Designing a minibinder against a bacterial O-methyltransferase

The target was a bacterial O-methyltransferase, or possibly one domain of it. Its binding site was formed mostly by loops and helices, with aromatic and aliphatic side chains set among charged ones.

Target sequence: MDERIDNVLAHYDTLRDAERAQRDDPAAARNRHTDRDRRLLAVGPETGRLINVLARSLTAPHILELGTAYGYSTIWLGEAARAAGGHVTTMEVHAHKAAHARDMATKAGLNGYIDFHVGDAVEMIGALAEPIDFVLLDLWKDLYVPCLEAFHPKLAPGAIIVADNMLRPGGDSVQRYGEAVRARAGVTSVLLPVGSGLEVSRFTPTQARDSG

Starting binder, a helical protein of 94 residues: MSLIEEIDDIFDEIYDKYEDFMEEHGDNDDYTDEDKEILKKLKKKHDEYLKLFREHIKFSMKNPDDDKEIKKFKKKLKKIAKEIDELIEKLLNR

Predicted complex (target, then binder):
């Protein structure tokens, strides 16, 4: 990859290592009990590489990232967009996290491929006009099903959907998502034990809906 | 730190604490019927917390300078956050 992208990803790795060291240090944990622990990175590097490979396999994809966070997965998706001739729409509710992600994307030379949106994801999906070729679900798990309902009618044929955190932490919300996505017309899906568990789905619409 | 950033931090802290709790303790064979009722209340309060935060975001995007009303959202969110924290502690200390 481009040296600028490699440097930004290495910077994120340094922050992840520092964050892990703080969580493992009892003295640091006590000092931060009055302050909240913050999660800097939404996905791990194996998940980042996988979503990059999948998104790069598409032709000129419109990539929808639900949950920008601090921008780690955004770098992987932005590089895929540049490589494949596509672009990223990324959505984050917290303005300061989106600002950090934009700064990192700029340092990576990827800002021209990424449209940053701040607000409620379900409303913002409703406003999208372009078909969607790739989705990463990595926001609050309670919103996975509402987001699926919003973006499913906007999926292009052959679209890929990746939902993170299906196994860790897991829970009722992601189980409902797994059931909902597998029940959607034209969707086939598999749960992969990569990172925190990934539900990987493909949308292939059919003409005969009433064949039963 | 801006008022909106303060509210974001409050929400994230308890949202993350809830998720960590549910991962570790959400499915516990030793829970009594009383424990299960507390867990049900906890899940309901979490749903209310998320709904209220989403209402706050919608309002604040349209009215970023209405500090008085945004402070009302902060107060309501802090109240639910305390209730969630107390329900978690009840289940941990059972």
């Amino acid at each position: 990859m481009d040296e600028r992208i490699d440097n930004v990803l290495a910077h994120y790795d340094t922050l992840r290592d520092a964050e892990r060291a703080q969580r493992d240090d009892p003295a640091a944990a006590r000092n931060r009990h009055t302050d909240r622990d913050r999660r800097l990175l939404a996905v791990g590097p194996e998940t980042g590489r996988l979503i990059n490979v999948l998104a790069r396999s598409l032709t000129a994809p419109h990539i929808l990232e639900l949950g920008t966070a601090y921008g780690y997965s955004t770098i992987w998706l932005g590089e895929a967009a540049r490589a494949a001739g596509g672009h990223v729409t990324t959505m984050e509710v917290h303005a300061h996290k989106a600002a950090h992600a934009r700064d990192m994307a700029t340092k990576a030379g990827l800002n021209g491929y990424i449209d940053f949106h701040v607000g409620d994801a379900v409303e913002m999906i409703g406003a999208l006009a372009e078909p969607i070729d790739f989705v990463l679900l990595d926001l609050w798990k309670d919103l996975y099903v509402p987001c699926l309902e919003a973006f499913h009618p906007k999926l292009a044929p052959g679209a890929i959907i990746v939902a993170d955190n299906m196994l860790r932490p897991g829970g009722d919300s992601v189980q409902r998502y797994g059931e909902a996505v597998r029940a959607r017309a034209g969707v086939t899906s598999v749960l992969l034990p990569v990172g925190s568990g990934l539900e990987v789905s493909r949308f292939t619409p059919t003409q005969a809906r009433d064949s039963g | 730190m801006s008022l909106i950033e303060e509210i974001d931090d409050i929400f994230d802290e308890i949202y993350d604490k809830y998720e960590d709790f549910m991962e570790e303790h959400g499915d516990n064979d030793d829970y009594t019927d009383e424990d299960k009722e507390i867990l049900k209340k906890l899940k309901k309060k979490h749903d209310e917390y998320l709904k209220l935060f989403r209402e706050h975001i919608k309002f604040s995007m349209k009215n970023p300078d209405d500090d008085k009303e945004i402070k009302k959202f902060k107060k309501k969110l802090k109240k639910i956050a305390k209730e969630i924290d107390e329900l978690i502690e009840k289940l941990l200390n059972r």

All structures and binding effects described here were computed, and none was measured. Each round mutated the baseline, meaning the best design so far. Mutated residues always belong to the binder, and the partners they touch belong to the target.

Round 1 tried K17→R + M22→V + M61→Q. Only M61, on helix 2, had a steady partner, target V118. Against the start, predicted binding was stronger, and this became the baseline. Q61 hydrogen-bonded to the V118 backbone, and binder D16 gained a salt bridge to target R39. An amide can donate a hydrogen bond where methionine cannot, which may have helped, though the mutation was not isolated.

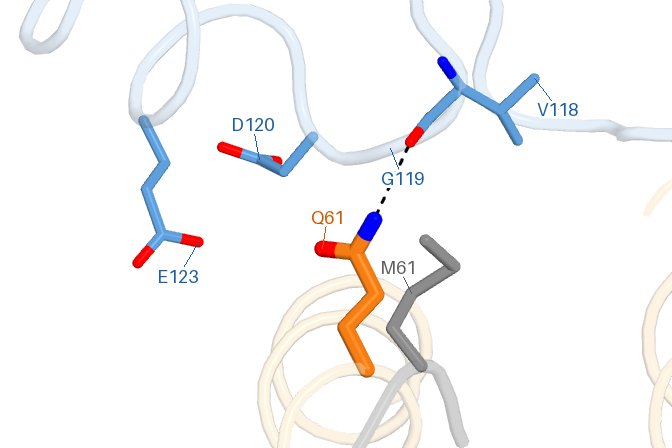
M61→Q near target V118, G119, D120 and E123, with the old side chain gray, the new one orange and target residues blue. Only one of the repeated predictions is pictured each time, with dashes for its possible hydrogen bonds; a bond that most other predictions lack is treated as absent in the text.

Round 2 tried E13→D + D16→F + L50→Q. E13 had grazed target D35, D16 had paired with R39, and L50 had rested against W140 and D142. According to the prediction, the binder became far worse at holding the target. No reliable complex emerged, so the cause was unclear, although a polar glutamine may have been a poor cover for the tryptophan.

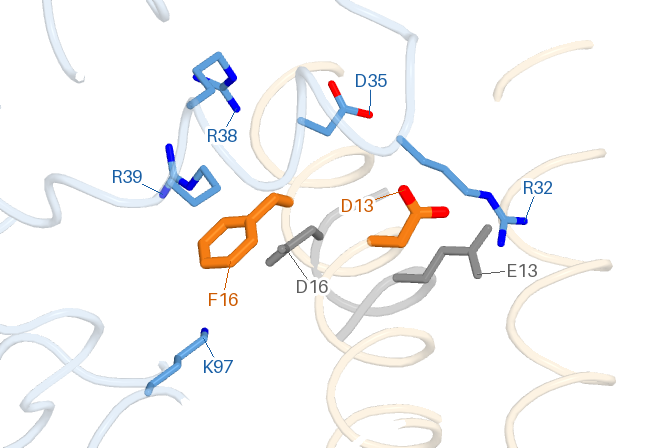
D16→F and E13→D near target R32, D35, R38 and R39.

Round 3 combined D12→S + E23→F + Q61→N. D12 had bonded to target H94 and K97, E23 had touched P169, and Q61 had held the V118 backbone. The calculation flagged a possible large loss of affinity and could not place the binder with confidence. Serine's inability to form the salt bridge to K97 was one candidate explanation.

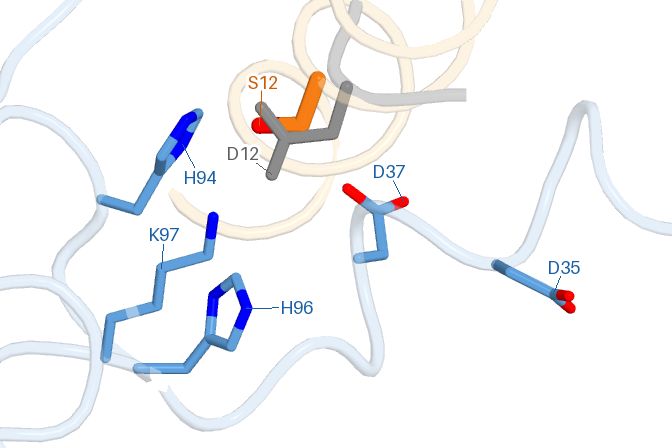
D12→S near target H94, H96 and K97.

Round 4 tested D9→H + D12→S + L50→G. D9 had only brushed target D35 and H96, whereas D12 had engaged H94 and K97, and L50 had met W140 and D142. Per the model, affinity probably fell sharply. Again there was no dependable structure, perhaps because both contacting helices gave up interactions at once.

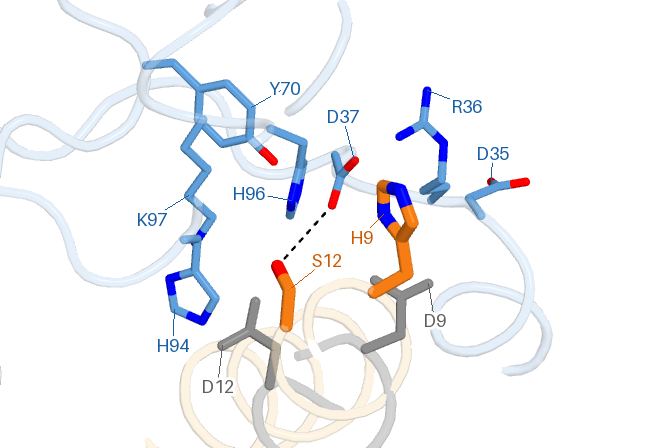
D12→S and D9→H near target D35, H94, H96 and K97.

Round 5 introduced D12→S + L50→M + F53→Q. Alongside the D12 and L50 contacts just described, F53 had lain against target V93, H94 and W140. What we saw in the prediction was much looser binding, with no settled arrangement. Three failures shared D12→S, casting suspicion on it, but each also changed other interface residues.

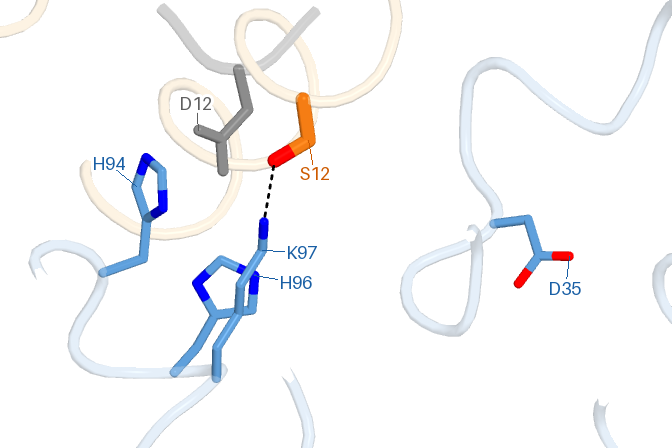
D12→S near target D35, H94, H96 and K97.

Round 6 tried D9→E + E13→D + D16→F. D9 and E13 had skimmed target D35, and D16 had paired with R39. Predicted binding was about equivalent to the baseline, which was kept. E9 formed a salt bridge with target R36, D13 grazed H33 and T34, and F16 leaned on R39. Since two of round 2's mutations were tolerated here, L50→Q became the likelier culprit there.

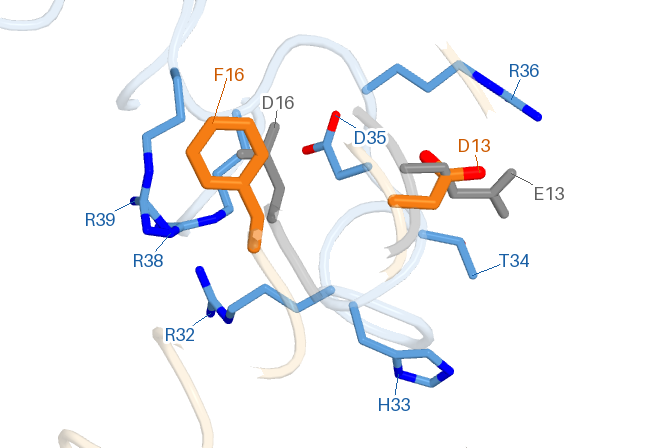
D16→F and E13→D near target H33, T34, D35 and R39.

Round 7 combined D8→S + D16→N + E23→D, all on helix 1. D8 had hydrogen-bonded to target H94, D16 had sat by both R39 and the like-charged D35, and E23 had touched P169. The binder was predicted to hold the target better and became the baseline. S8 kept the H94 bond, N16 had no steady partner, D23 added a salt bridge to R168, and binder E5 reached target H96. The new ion pair and relief of repulsion may both have contributed.

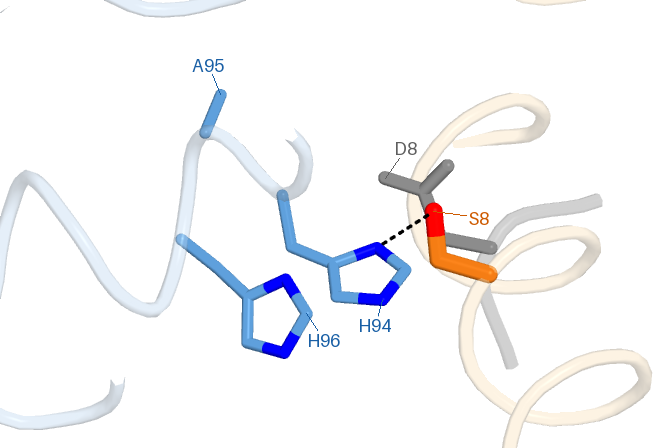
D8→S near target H94, A95 and H96.

Round 8 tested Y15→L + D23→M + R54→Y. Y15 had contacted target W140 and D142, D23 had paired with R168, and R54 had paired with D120 while touching L143. The computed flag was a possible steep drop in affinity. No trustworthy complex was found, plausibly because two salt bridges and a hydrogen bond were removed together.

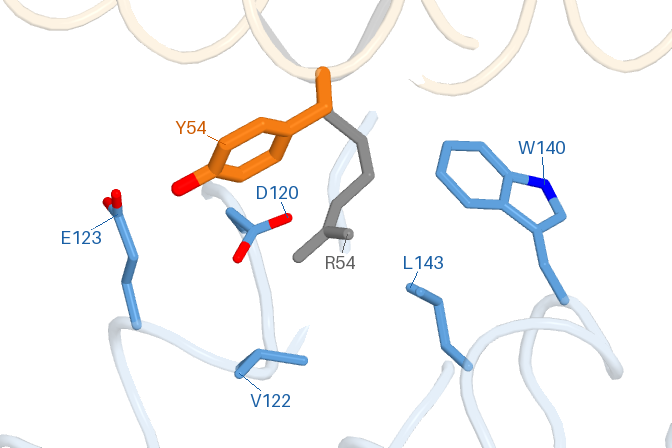
R54→Y, laid onto the earlier design's pose, near target D120, W140 and L143.

Round 9 introduced F11→I + E24→K + K58→R. F11 had rested on target W140, E24 had lacked a steady partner, and K58 had paired with E123. Per the model, these mutations probably lowered affinity. I11 still touched W140, K24 grazed target R32, and R58 moved its salt bridge to D120. Isoleucine may have covered the tryptophan less well than an aromatic ring.

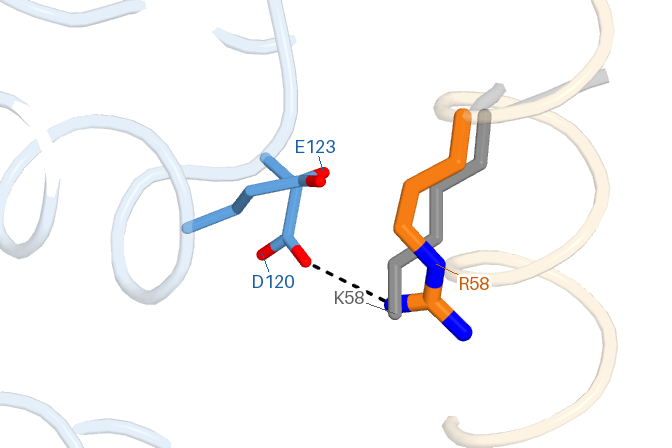
K58→R near target D120 and E123.

Round 10 tried E13→D + H46→Q + L50→Q. E13 had no steady contact in this baseline, H46 had hydrogen-bonded to target D142, and L50 had spanned W140 and D142. Modelled binding came out far looser. The binder shifted, with D13 engaging target R32 and H33, Q46 losing contact and Q50 keeping only W140. Binder D12 also left H94, and Y15 left W140. Weakening the hold on D142 may have let the whole interface slip.

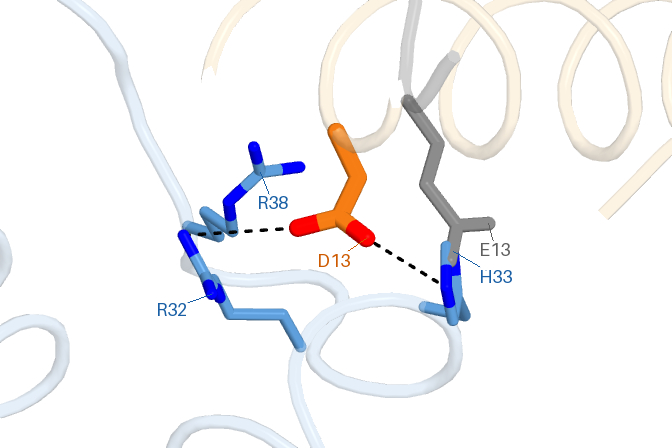
E13→D near target R32, H33 and R38, with the old binder laid onto the new pose.

Round 11 combined E19→N + H46→Q + F53→Y. E19 had sat near the like-charged target D142, H46 had bonded to it, and F53 had covered V93, H94 and W140. Against the baseline, predicted binding was weaker. In a shifted complex, N19 touched P169, Q46 lacked a steady partner, and Y53 hydrogen-bonded to H94 while binder S8 and D12 lost their bonds to it. The new hydroxyl may have competed for that histidine, though H46→Q had now accompanied two shifts.

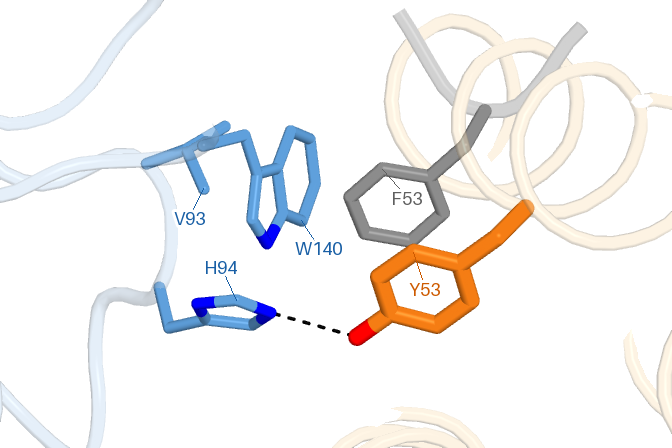
F53→Y near target V93, H94 and W140.

Round 12 tested D9→N + D12→E + E24→Y. D9 had brushed target H96, D12 had held H94 and K97, and E24 had been unpartnered. The prediction made this binder far worse at holding the target. Yet N9 and E12 kept the same contacts, and Y24 added one with target H33, so the contacts did not explain the loss.

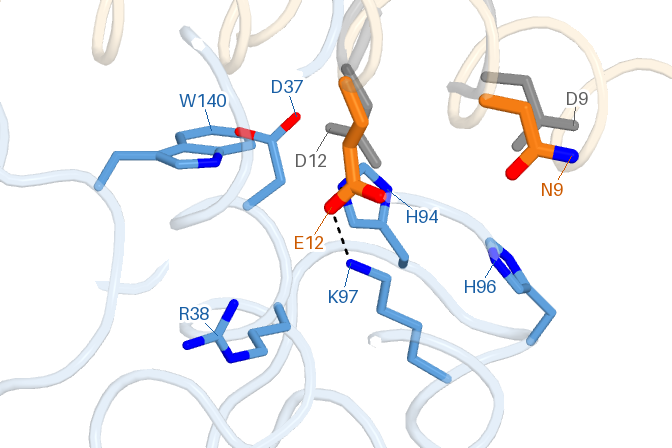
D12→E and D9→N near target H94, H96 and K97.

Round 13 introduced E13→D + D23→E + A81→V. Only D23 had steady partners, target R168 and P169. The model flagged a possible large affinity loss. D13 paired with target R36, E23 kept P169 but lost the R168 salt bridge, and V81 on helix 3 made no steady contact. The lost bridge was a suspect, but these contacts could not settle the cause.

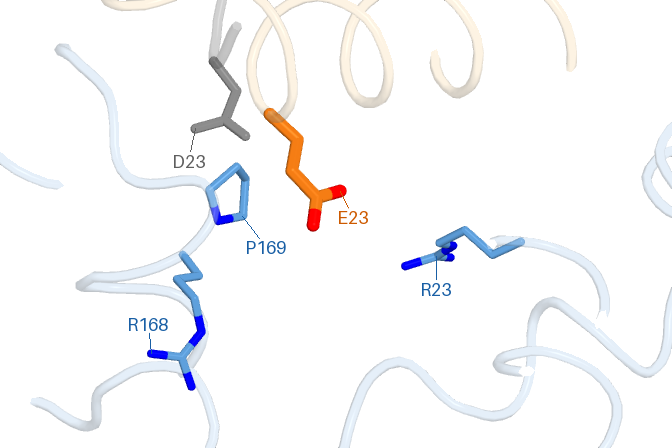
D23→E near target R23, R168 and P169.

Round 14 tried D23→E + I57→V + K58→R. D23 had paired with target R168, I57 had touched V93, and K58 had paired with E123. Per the model, affinity probably stayed about the same, and the baseline stood. V57 touched V93 and G119, while E23 and R58 lay against P169 and E123, respectively, without salt bridges. D23→E alone was therefore unlikely to explain round 13.

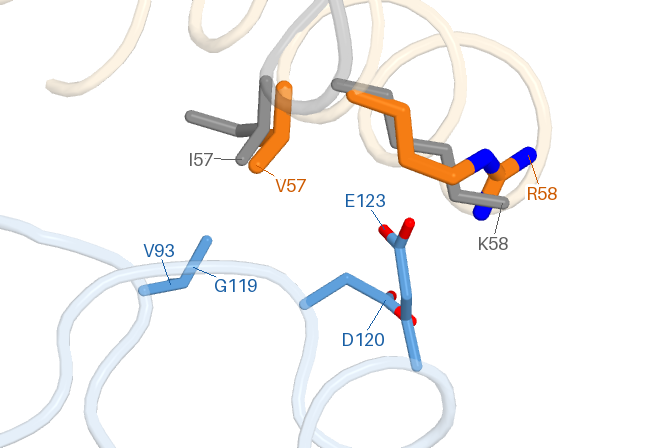
I57→V and K58→R near target V93, G119, D120 and E123.

Round 15 combined E19→Y + D47→L + E89→D. E19 and D47 had both placed negative charge near target D142, while E89 on helix 3 had no steady partner. What we saw was far tighter predicted binding, giving a new baseline. Y19 lay against K141, D142 and P169 and hydrogen-bonded to D142. L47 also met D142, binder R54 reached W140, and D89 stayed unpartnered. Trading two repulsions for packing and a hydrogen bond probably explained the gain, though the shares could not be separated.

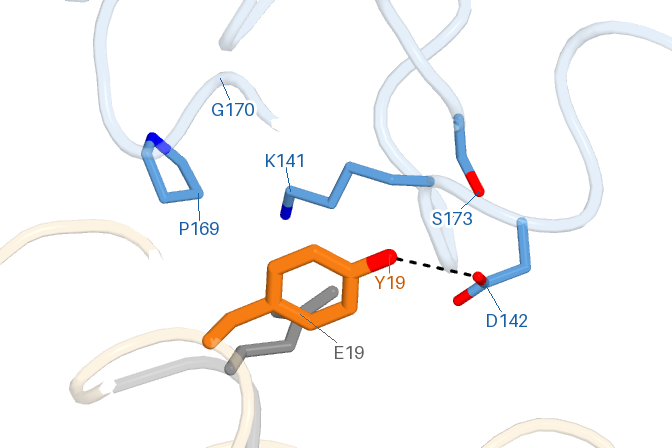
E19→Y near target K141, D142 and P169.

Round 16 tested E5→T + I10→R + Y19→N. E5 had touched target H96, I10 had lacked a steady partner, and Y19 had covered K141, D142 and P169. Against the baseline, predicted binding was far weaker. T5 merely grazed H96, N19 only brushed P169, and R10 found no partner. Binder Y15, L47 and R54 also lost contacts, suggesting that the tyrosine ring had supported the surrounding interface.

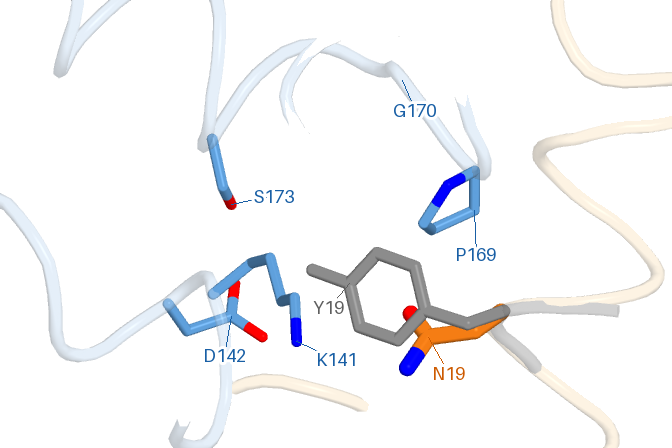
Y19→N near target K141, D142 and P169.

The best design came from round 15 and carried the mutations of rounds 1, 7 and 15. It was predicted to bind far better than the start, with a confidently modelled interface.

Final sequence: MSLIEEISDIFDEIYNRYYDFVDEHGDNDDYTDEDKEILKKLKKKHLEYLKLFREHIKFSQKNPDDDKEIKKFKKKLKKIAKEIDELIDKLLNR

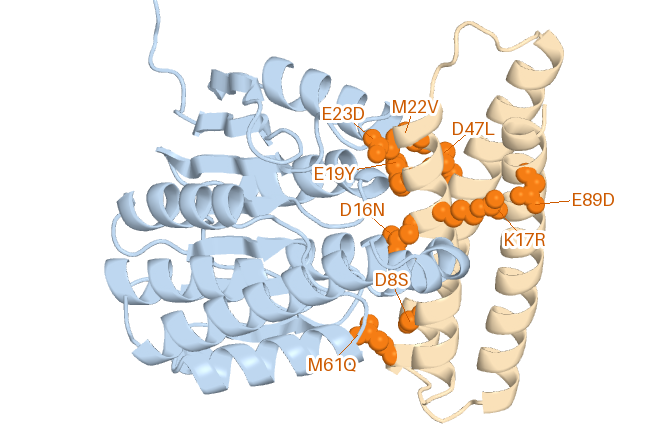
The final complex, with the target pale blue, the binder pale orange and side chains that differ from the start as orange spheres.

Overall, the predictions favored aromatic and hydrophobic side chains around target W140, supplied by binder F11, Y15, L50 and F53. Near target D142, they favored hydrogen-bond donors and uncharged packing, from Y15, Y19, H46 and L47. Polar pairs surrounded this core, with binder S8 and D12 meeting target H94, D12 also meeting K97, R54 meeting D120, and Q61 meeting the V118 backbone. The salt bridges from binder D23 and K58 appeared more dispensable. The predictions argued against acids beside target D142, replacing binder D12 or H46, and stripping the large side chains from the core, although all of this evidence came from mutations made in groups.